Researcher: A lysine sits in a loop just ahead of a helix, at one end of the site on our target, glucosamine 6-phosphate N-acetyltransferase from Rhabditomorpha.

The target sequence is: MPLLQPHVESILKSAGSSGKSLFDASVLTSEVLGNVPEGLAVRPLHIADFDKGYLDLLSQLTTVGPVTREQFNERFLVMQHTQPTAYYVVVIEDESSQKVVGSATLVIEWKFIHSASCRGRVEDVVIDANMRGKKLGALLNRILVALAKNIGGFLKLL

The starting minibinder, 89 residues long, is: ENDLPKIRQEFEKDEDGKFRIYVTVTFDGKTYKGSADDDEDEAILYLDDGNRARVDFDSDNDFPEIRFFKGDDDDDDDADEVFTEVQYV

This is the structural model for those sequences.
């Protein structure tokens, strides 16, 4: 039985995605993604990624500690429901293993300074040890740069 | 010892509205700062005393590669230290 309360499900529905994706996948256009190596998929973090080794991947970066599915789901929903969208966790899934093998986070900080601008920040970059040496870190970096540029392009005074 | 360089990579529009990549690296108590255009694969960072670091975002490594230099020498063969792993902050 899901642990989510009806209020949380309502918030997921109003966020506009299928509820499975941390952010609207349509922002990862073919132009933003560029050439993705065959056999890999680059996409938003999915709520089901708890079951695809996401936390194990993050443990290669730093201490994760014990995180239950319920804690993961709650944090996912907090990030998903932040408006305007401020958390872009982008992952690489290996299609053959169906495991998450790479991750990088773009955080958007909305500001009053610099004419009400925003600032993007890169966090939590990790590539699975068995997938290293394939320029996947460079791939994620280029994608986050392109994504941040497009998000900044939506900053209109009116 | 066990200290990795700490990198902060930020994206912001400059005063002319141009998208830029701002990079700050802290290592051994020293802070290097610089910026790059979105189509550049690397950034040159400066310490207040003229020492430099170079951050390469397009390396074969799974992290940006950081090279530290003394003075204004930034030739790869003359780097004092090279790191292929960093901590984002």
């Amino acid at each position: 039985m899901p642990l989510l309360q009806p209020h949380v499900e309502s918030i997921l529905k109003s966020a506009g995605s299928s509820g499975k994706s941390l952010f609207d996948a349509s922002v990862l256009t073919s132009e933003v993604l560029g050439n993705v190596p065959e056999g890999l998929a680059v996409r938003p973090l999915h709520i089901a990624d708890f079951d695809k080794g996401y936390l194990d991947l993050l443990s290669q970066l730093t201490t994760v500690g014990p995180v239950t599915r319920e804690q993961f789901n709650e944090r996912f929903l907090v990030m998903q429901h932040t408006q305007p969208t401020a958390y872009y966790v982008v992952v690489i899934e290996d299609e053959s293993s169906q495991k998450v093998v790479g991750s990088a986070t773009l955080v958007i900080e909305w500001k009053f300074i610099h004419s009400a601008s925003c600032r993007g920040r890169v966090e939590d970059v990790v590539i699975d040890a068995n997938m290293r040496g394939k320029k996947l870190g460079a791939l994620l970096n280029r994608i986050l740069v392109a994504l941040a540029k497009n998000i900044g392009g939506f900053l209109k005074l009116l | 010892e066990n200290d990795l360089p700490k990198i902060r990579q930020e994206f912001e529009k400059d005063e002319d509205g141009k998208f830029r990549i701002y990079v700050t690296v802290t290592f051994d108590g020293k802070t290097y700062k610089g910026s790059a255009d979105d189509d550049e694969d690397e950034a040159i960072l400066y310490l207040d005393d003229g020492n430099r670091a170079r951050v390469d975002f397009d390396s074969d490594n799974d992290f940006p590669e950081i090279r530290f230099f003394k003075g204004d020498d930034d030739d790869d063969d003359d780097a004092d230290e090279v790191f292929t792993e960093v901590q984002y902050v």

How do they meet?

Modeller: Every structure and binding effect here is inferred by computation rather than observed. Residues I name above 100 are the target's, and the rest are the binder's. That lysine, Lys135, forms salt bridges with binder Asp58 and Asp60. The binder's first strand pairs with the target backbone, Gln9 with Val122 and Phe11 with Gly120, while Phe11, Phe19 and Ile21 rest against the target helix.

Researcher: Round one makes the substitutions D58E and D60E. Do they improve on the starting design?

Modeller: No, predicted binding is on a par, so the start remains the running best. Both loop residues keep their charge but grow by one carbon, and both salt bridges to target Lys135 disappear. Glu60 lies against that lysine instead, and binder Phe57 leaves Asn141. The contacts don't explain why these losses cost so little.

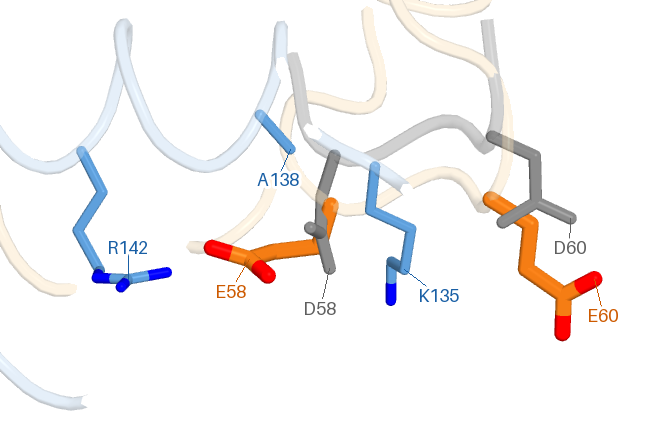
D58E and D60E are shown near target Lys135, Ala138 and Arg142, with old side chains gray, new ones orange and target residues blue. Dashes in these pictures mark polar contacts in a single prediction; the text goes by what most predictions agree on, which may be fewer bonds.

Researcher: Is round two, with E12D, F19Y and D58G, bad news for binding?

Modeller: Yes, predicted binding suffers. On the first strand, the shorter Asp12 keeps the salt bridge to target Arg119 but loses the hydrogen bond to His114. On the second, Tyr19 keeps Lys149 but gives up Ala148. Gly58 has no charge to offer Lys135. Any of these could contribute.

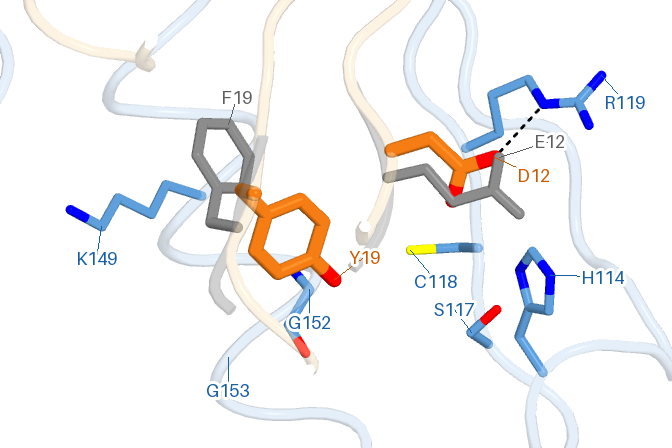
E12D and F19Y are shown with target His114, Arg119 and Lys149.

Researcher: After R8M and Q9Y in round three, does binding go down?

Modeller: Yes, it falls steeply in the prediction, and the binder can no longer be placed reliably. Met8 removes a positive charge near target Arg121, which sounds helpful. But Tyr9 puts a bulky ring where glutamine fits against Val122 and hydrogen-bonds to Asn141. Crowding of the paired strands is one possible cause.

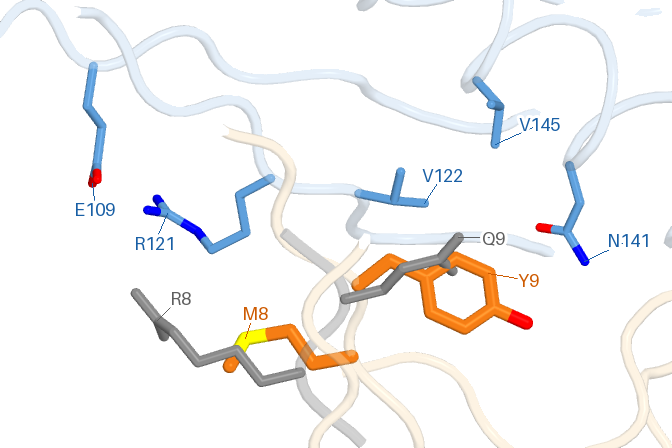
R8M and Q9Y are shown with target Glu109, Arg121, Val122 and Asn141.

Researcher: Does round four, F11W with F63H, bind better than the running best?

Modeller: No, predicted binding declines sharply, with no dependable bound arrangement. Binder Phe11 nestles among target Leu106, Val122, Val145 and Ala148, a hydrophobic pocket that may be too small for tryptophan. Loop residue Phe63 only grazes Val125 beforehand, though its replacement may share the blame.

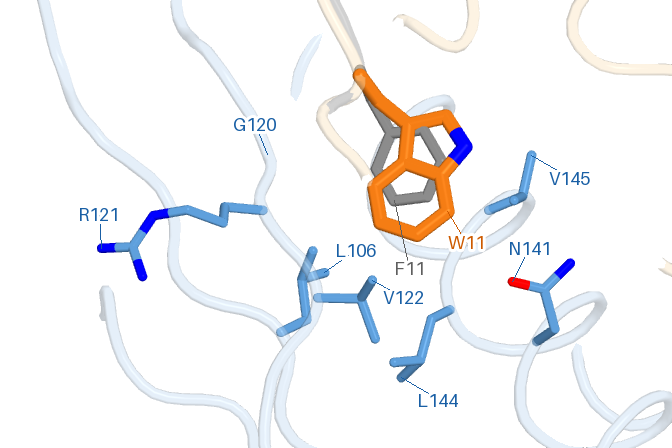
F11W is shown among target Leu106, Gly120, Val122, Leu144 and Val145.

Researcher: Do F19Y and F57S in round five hurt binding?

Modeller: Yes, modelled binding suffers badly, and the binder's position becomes uncertain. Ser57 removes a loop ring that leans on target Asn141, while Tyr19 adds a hydroxyl to the ring beside Ala148 and Lys149. Both could loosen the packing along the helix.

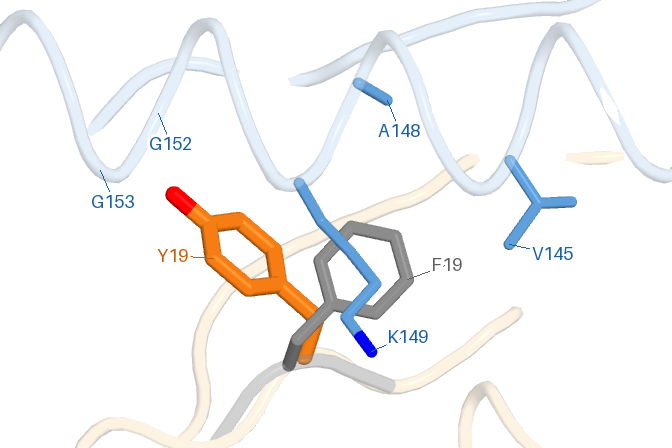
F19Y is shown beside target Val145, Ala148 and Lys149.

Researcher: Round six brings E12G and V86N. Does binding drop?

Modeller: No, it is predicted to go up instead, and this becomes the running best. Gly12 gives up the salt bridge to target Arg119 and the hydrogen bond to His114, and brushes Phe154, Leu155 and Leu157 in the target's tail. Binder Lys13 now packs against Phe154, and Tyr22 against Leu157. Removing the side chain may make room for that hydrophobic tail. Loop position 86 has no lasting target contact either way, but its contribution isn't separated out.

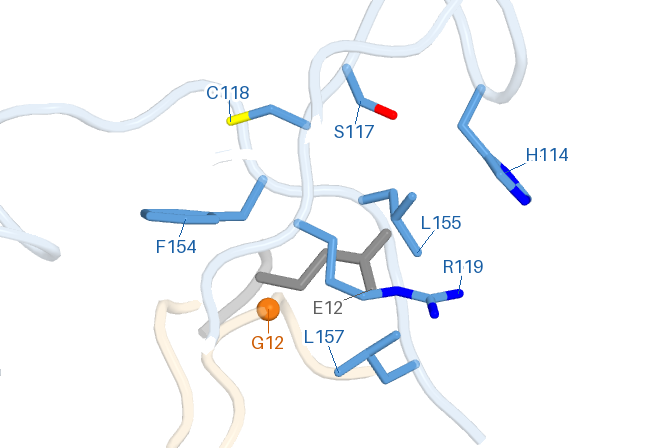
E12G is shown with target His114, Arg119, Phe154, Leu155 and Leu157.

Researcher: Do G12E, D80E and Y88F in round seven improve on that new running best?

Modeller: No, computed binding declines a great deal. Glu12 regains its salt bridge to target Arg119, while binder Tyr22 loses Leu157 and Asp60 replaces Asp58 as the partner of Lys135. Phe88 keeps the loop's packing against Val122 and Val125, and strand position 80 stays off the interface. Disturbed tail packing is plausible, though the lost hydroxyl at 88 could also matter.

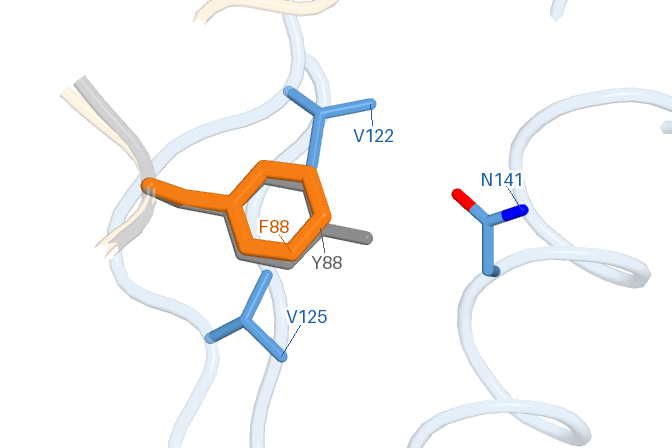
Y88F is shown near target Val122, Val125 and Asn141.

Researcher: Are E15D, S59L and D62N in round eight a setback?

Modeller: Yes, predicted binding weakens. All three sit in loops. Asp15 loses a faint contact with target Lys156, and Leu59, like serine, only skims Lys135 and Ala138. Asn62 still rests on Ile127 and Arg132 but loses the hydrogen bonds to the backbone of Gly133 and Leu136. Backbone NH groups in a loop can cradle a carboxylate, so a neutral amide may suit this spot less well.

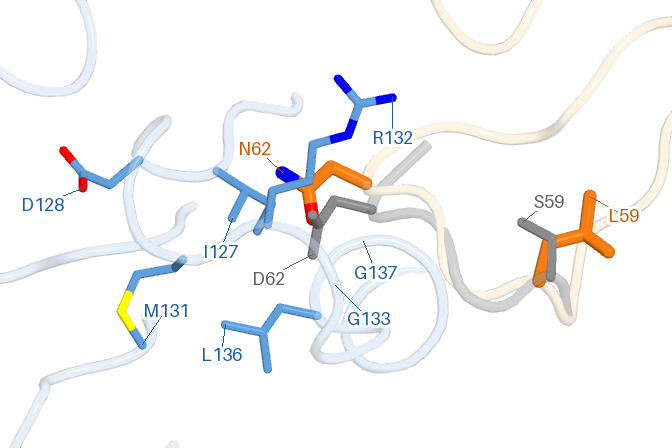
D62N and S59L are shown with target Ile127, Arg132, Gly133 and Leu136.

Researcher: With D14E and D62E in round nine, does binding fall?

Modeller: Yes, it is predicted to fall a long way. Glu14, on the first strand, loses a light touch on target Lys156, and binder Tyr22 leaves Leu157. Yet Glu62 hydrogen-bonds to the backbone of Gly133, Lys135, Leu136 and Gly137, although it slips off Ile127. The contacts don't readily explain so large a drop, and added hydrogen bonds evidently guarantee nothing.

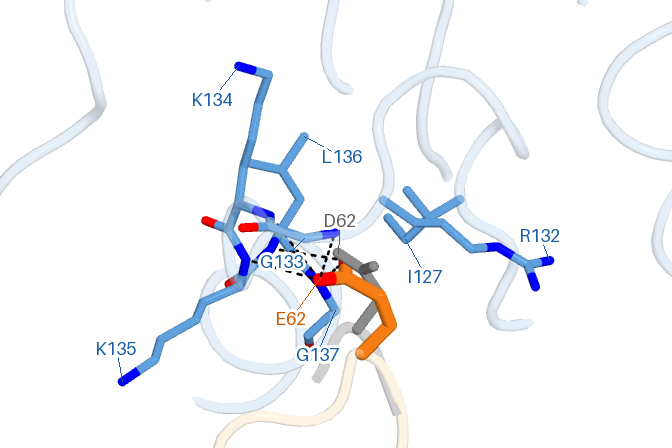
D62E is shown beside target Ile127 and the stretch from Arg132 to Gly137.

Researcher: Round ten has F11V and F19I. Is binding better than in the running best?

Modeller: No, modelled binding declines. Val11 keeps the backbone hydrogen bond to target Gly120 but no longer reaches Leu106, Val122 or Phe154. Ile19 retains only Lys149, losing Val145, Ala148 and Phe154. Binder Lys13 and Tyr22 also lose their tail contacts. These smaller, branched side chains are hydrophobic, but seem unable to fill the space the rings occupy.

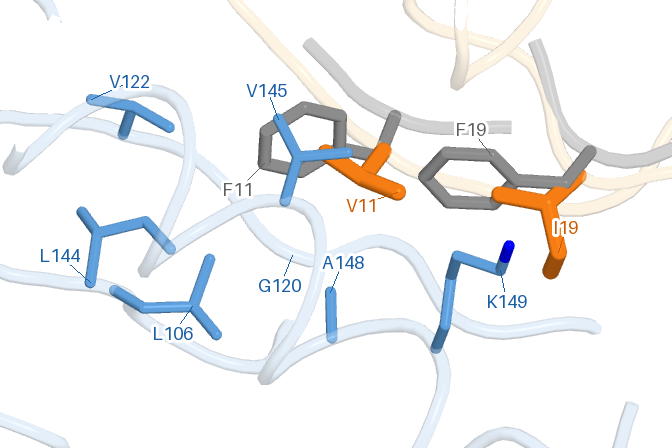
F11V and F19I are shown with target Leu106, Val122, Val145, Ala148 and Lys149.

Researcher: Is R8Y with F19Y, in round eleven, bad news?

Modeller: Yes, expected binding suffers. Tyr8 trades charge repulsion for packing against target Arg121, and Tyr19 hydrogen-bonds to the backbone of Val145 and Lys149, both of which look attractive. However, position 19 stops packing against Val145, and binder Lys13 loses Phe154. Taking a hydroxyl out of water may cost more here than its bonds repay.

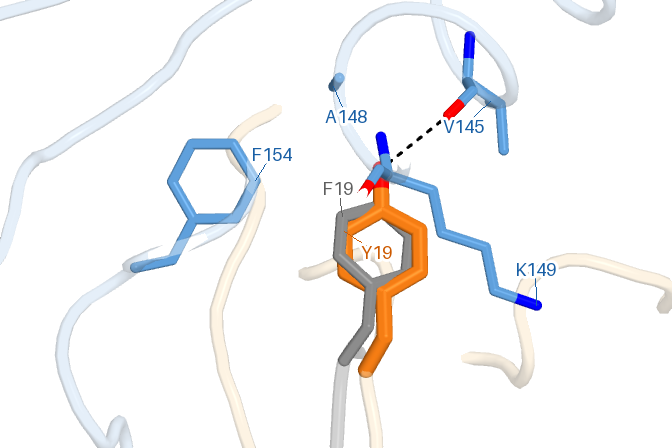
F19Y is shown with target Val145, Ala148, Lys149 and Phe154.

Researcher: Does binding go down after Q9M and G12E in round twelve?

Modeller: Yes, the predicted drop is large. Met9 preserves the backbone pairing with target Val122 but merely rests against Asn141, where glutamine makes a hydrogen bond. Glu12 again bridges to Arg119, while binder Lys13 and Tyr22 lose Phe154 and Leu157. That fits the idea that glutamate obstructs the tail, without isolating it.

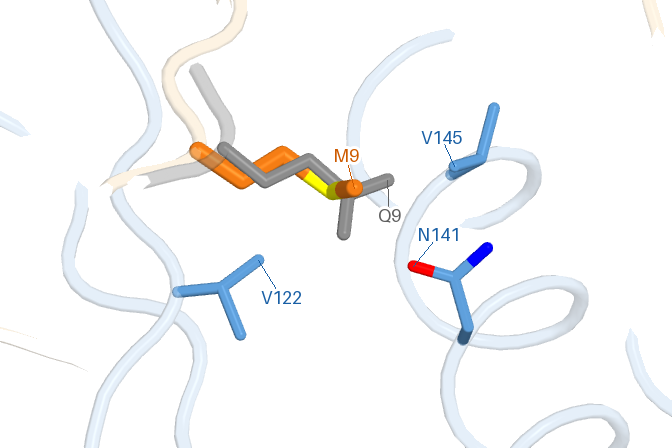
Q9M is shown beside target Val122, Asn141 and Val145.

Researcher: In round thirteen, do D14L and D62Y improve binding?

Modeller: No, computed binding declines severely. Tyr62 lies against target Arg132 and hydrogen-bonds to it, but loses Ile127 and the backbone bonds to Gly133 and Leu136. Leu14 trades a glancing contact with Lys156 for one with Lys149, and binder Lys13 loses Phe154. A large neutral ring is probably a poor stand-in for a compact carboxylate.

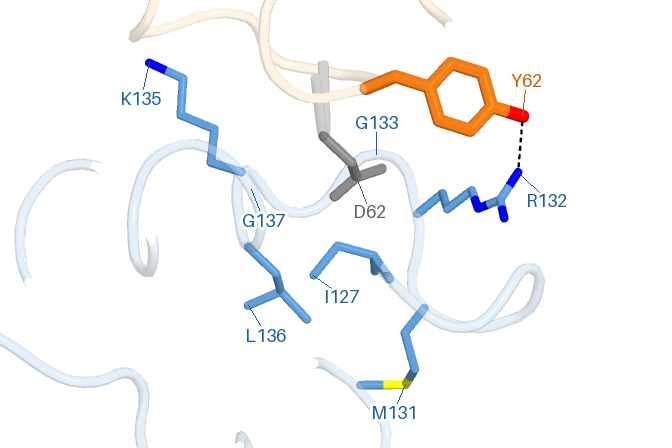
D62Y is shown with target Ile127, Arg132, Gly133 and Leu136.

Researcher: Do D16N, D60P and E85V in round fourteen do any harm?

Modeller: No, predicted binding rises, and all three join the running best. They lie in loops, with 16 and 85 making no stable target contact and Pro60, like the aspartate before it, only brushing Gly133 and Lys135. The gains appear elsewhere: binder Asp62 bonds to the backbone of Gly137, Phe63 meets Arg132, and Tyr88 meets Glu123. Proline may stiffen the loop in a useful shape, or shedding three negative charges may help this acidic binder.

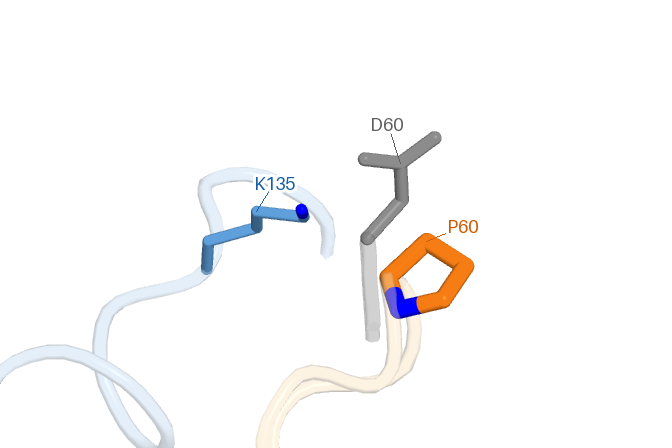
D60P is shown near target Lys135.

Researcher: Round fifteen makes D58E and D74Y. Does binding weaken?

Modeller: Yes, it goes down in the prediction. Glu58 loses the salt bridge to target Lys135, while binder Glu10 and Phe57 lose their packing against Arg119 and Asn141. Loop position 74 stays clear of the target. The Lys135 and Asn141 losses echo round one, which comes out level, so their cost may depend on the surrounding sequence.

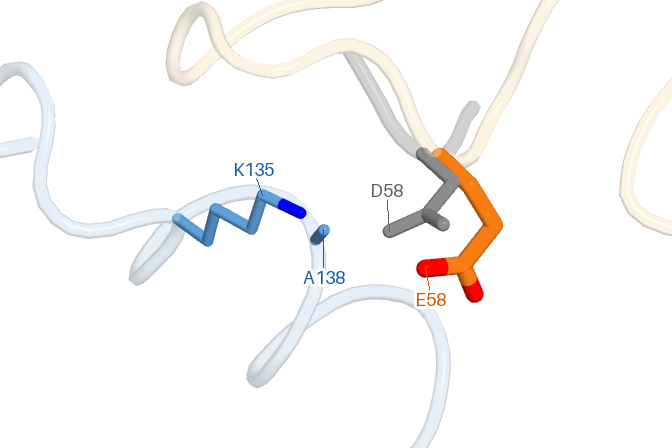
D58E is shown with target Lys135 and Ala138.

Researcher: Do F11W and F19Y in round sixteen improve on the running best?

Modeller: No, predicted binding declines drastically, leaving no trustworthy placement. Both substitutions enlarge rings that sit against the target helix, Phe11 by Leu144, Val145 and Ala148, and Phe19 by Ala148 and Lys149. Both designs carrying Trp11 end this way, which suggests crowding, although neither changes it alone.

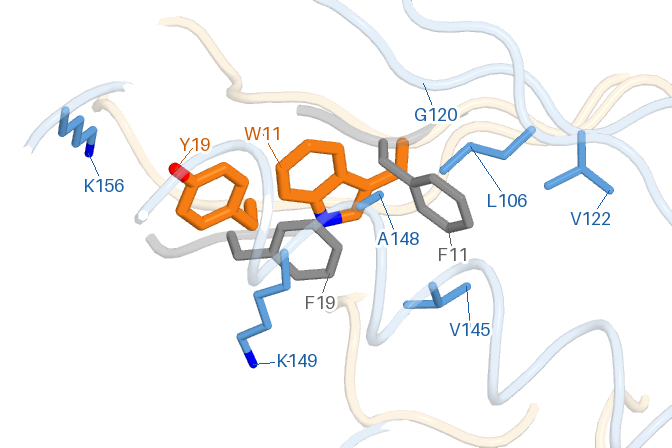
F11W and F19Y are shown with target Leu106, Val122, Val145, Ala148 and Lys149.

Researcher: Which design is best overall?

Modeller: The one from round fourteen, carrying E12G, D16N, D60P, E85V and V86N. It is predicted to bind far better than the start, with a confidently modelled interface.

Its sequence is: ENDLPKIRQEFGKDENGKFRIYVTVTFDGKTYKGSADDDEDEAILYLDDGNRARVDFDSPNDFPEIRFFKGDDDDDDDADEVFTVNQYV

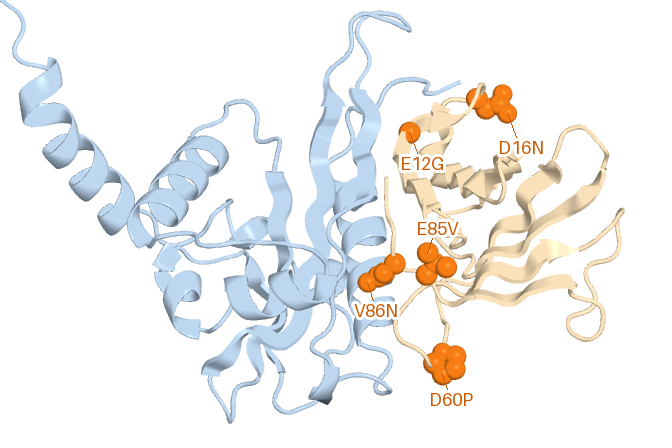
The whole final complex is shown with the target pale blue, the binder pale orange and side chains that differ from the start as orange spheres.

Researcher: So what does this target want from a binder?

Modeller: The predictions favor a first strand whose backbone pairs with target Val122, Gly120 and Leu157, through binder Gln9, Phe11 and Lys13. Glutamine at 9 also bonds to Asn141. Phenylalanines at 11 and 19 cover the hydrophobic pocket and helix, supported by Ile21, Phe57 and Tyr88. Glycine at 12 appears to leave room for the target's tail to meet Tyr22.

At the target's loop, they favor short acids, with Asp62 accepting backbone hydrogen bonds and Asp58 pairing with Lys135, and proline fits between them at 60. They disfavor designs that restore glutamate at 12, replace Gln9 or Asp62, resize Phe11, or put tyrosine or isoleucine at 19. Since every round changes several residues, each of these preferences remains an inference.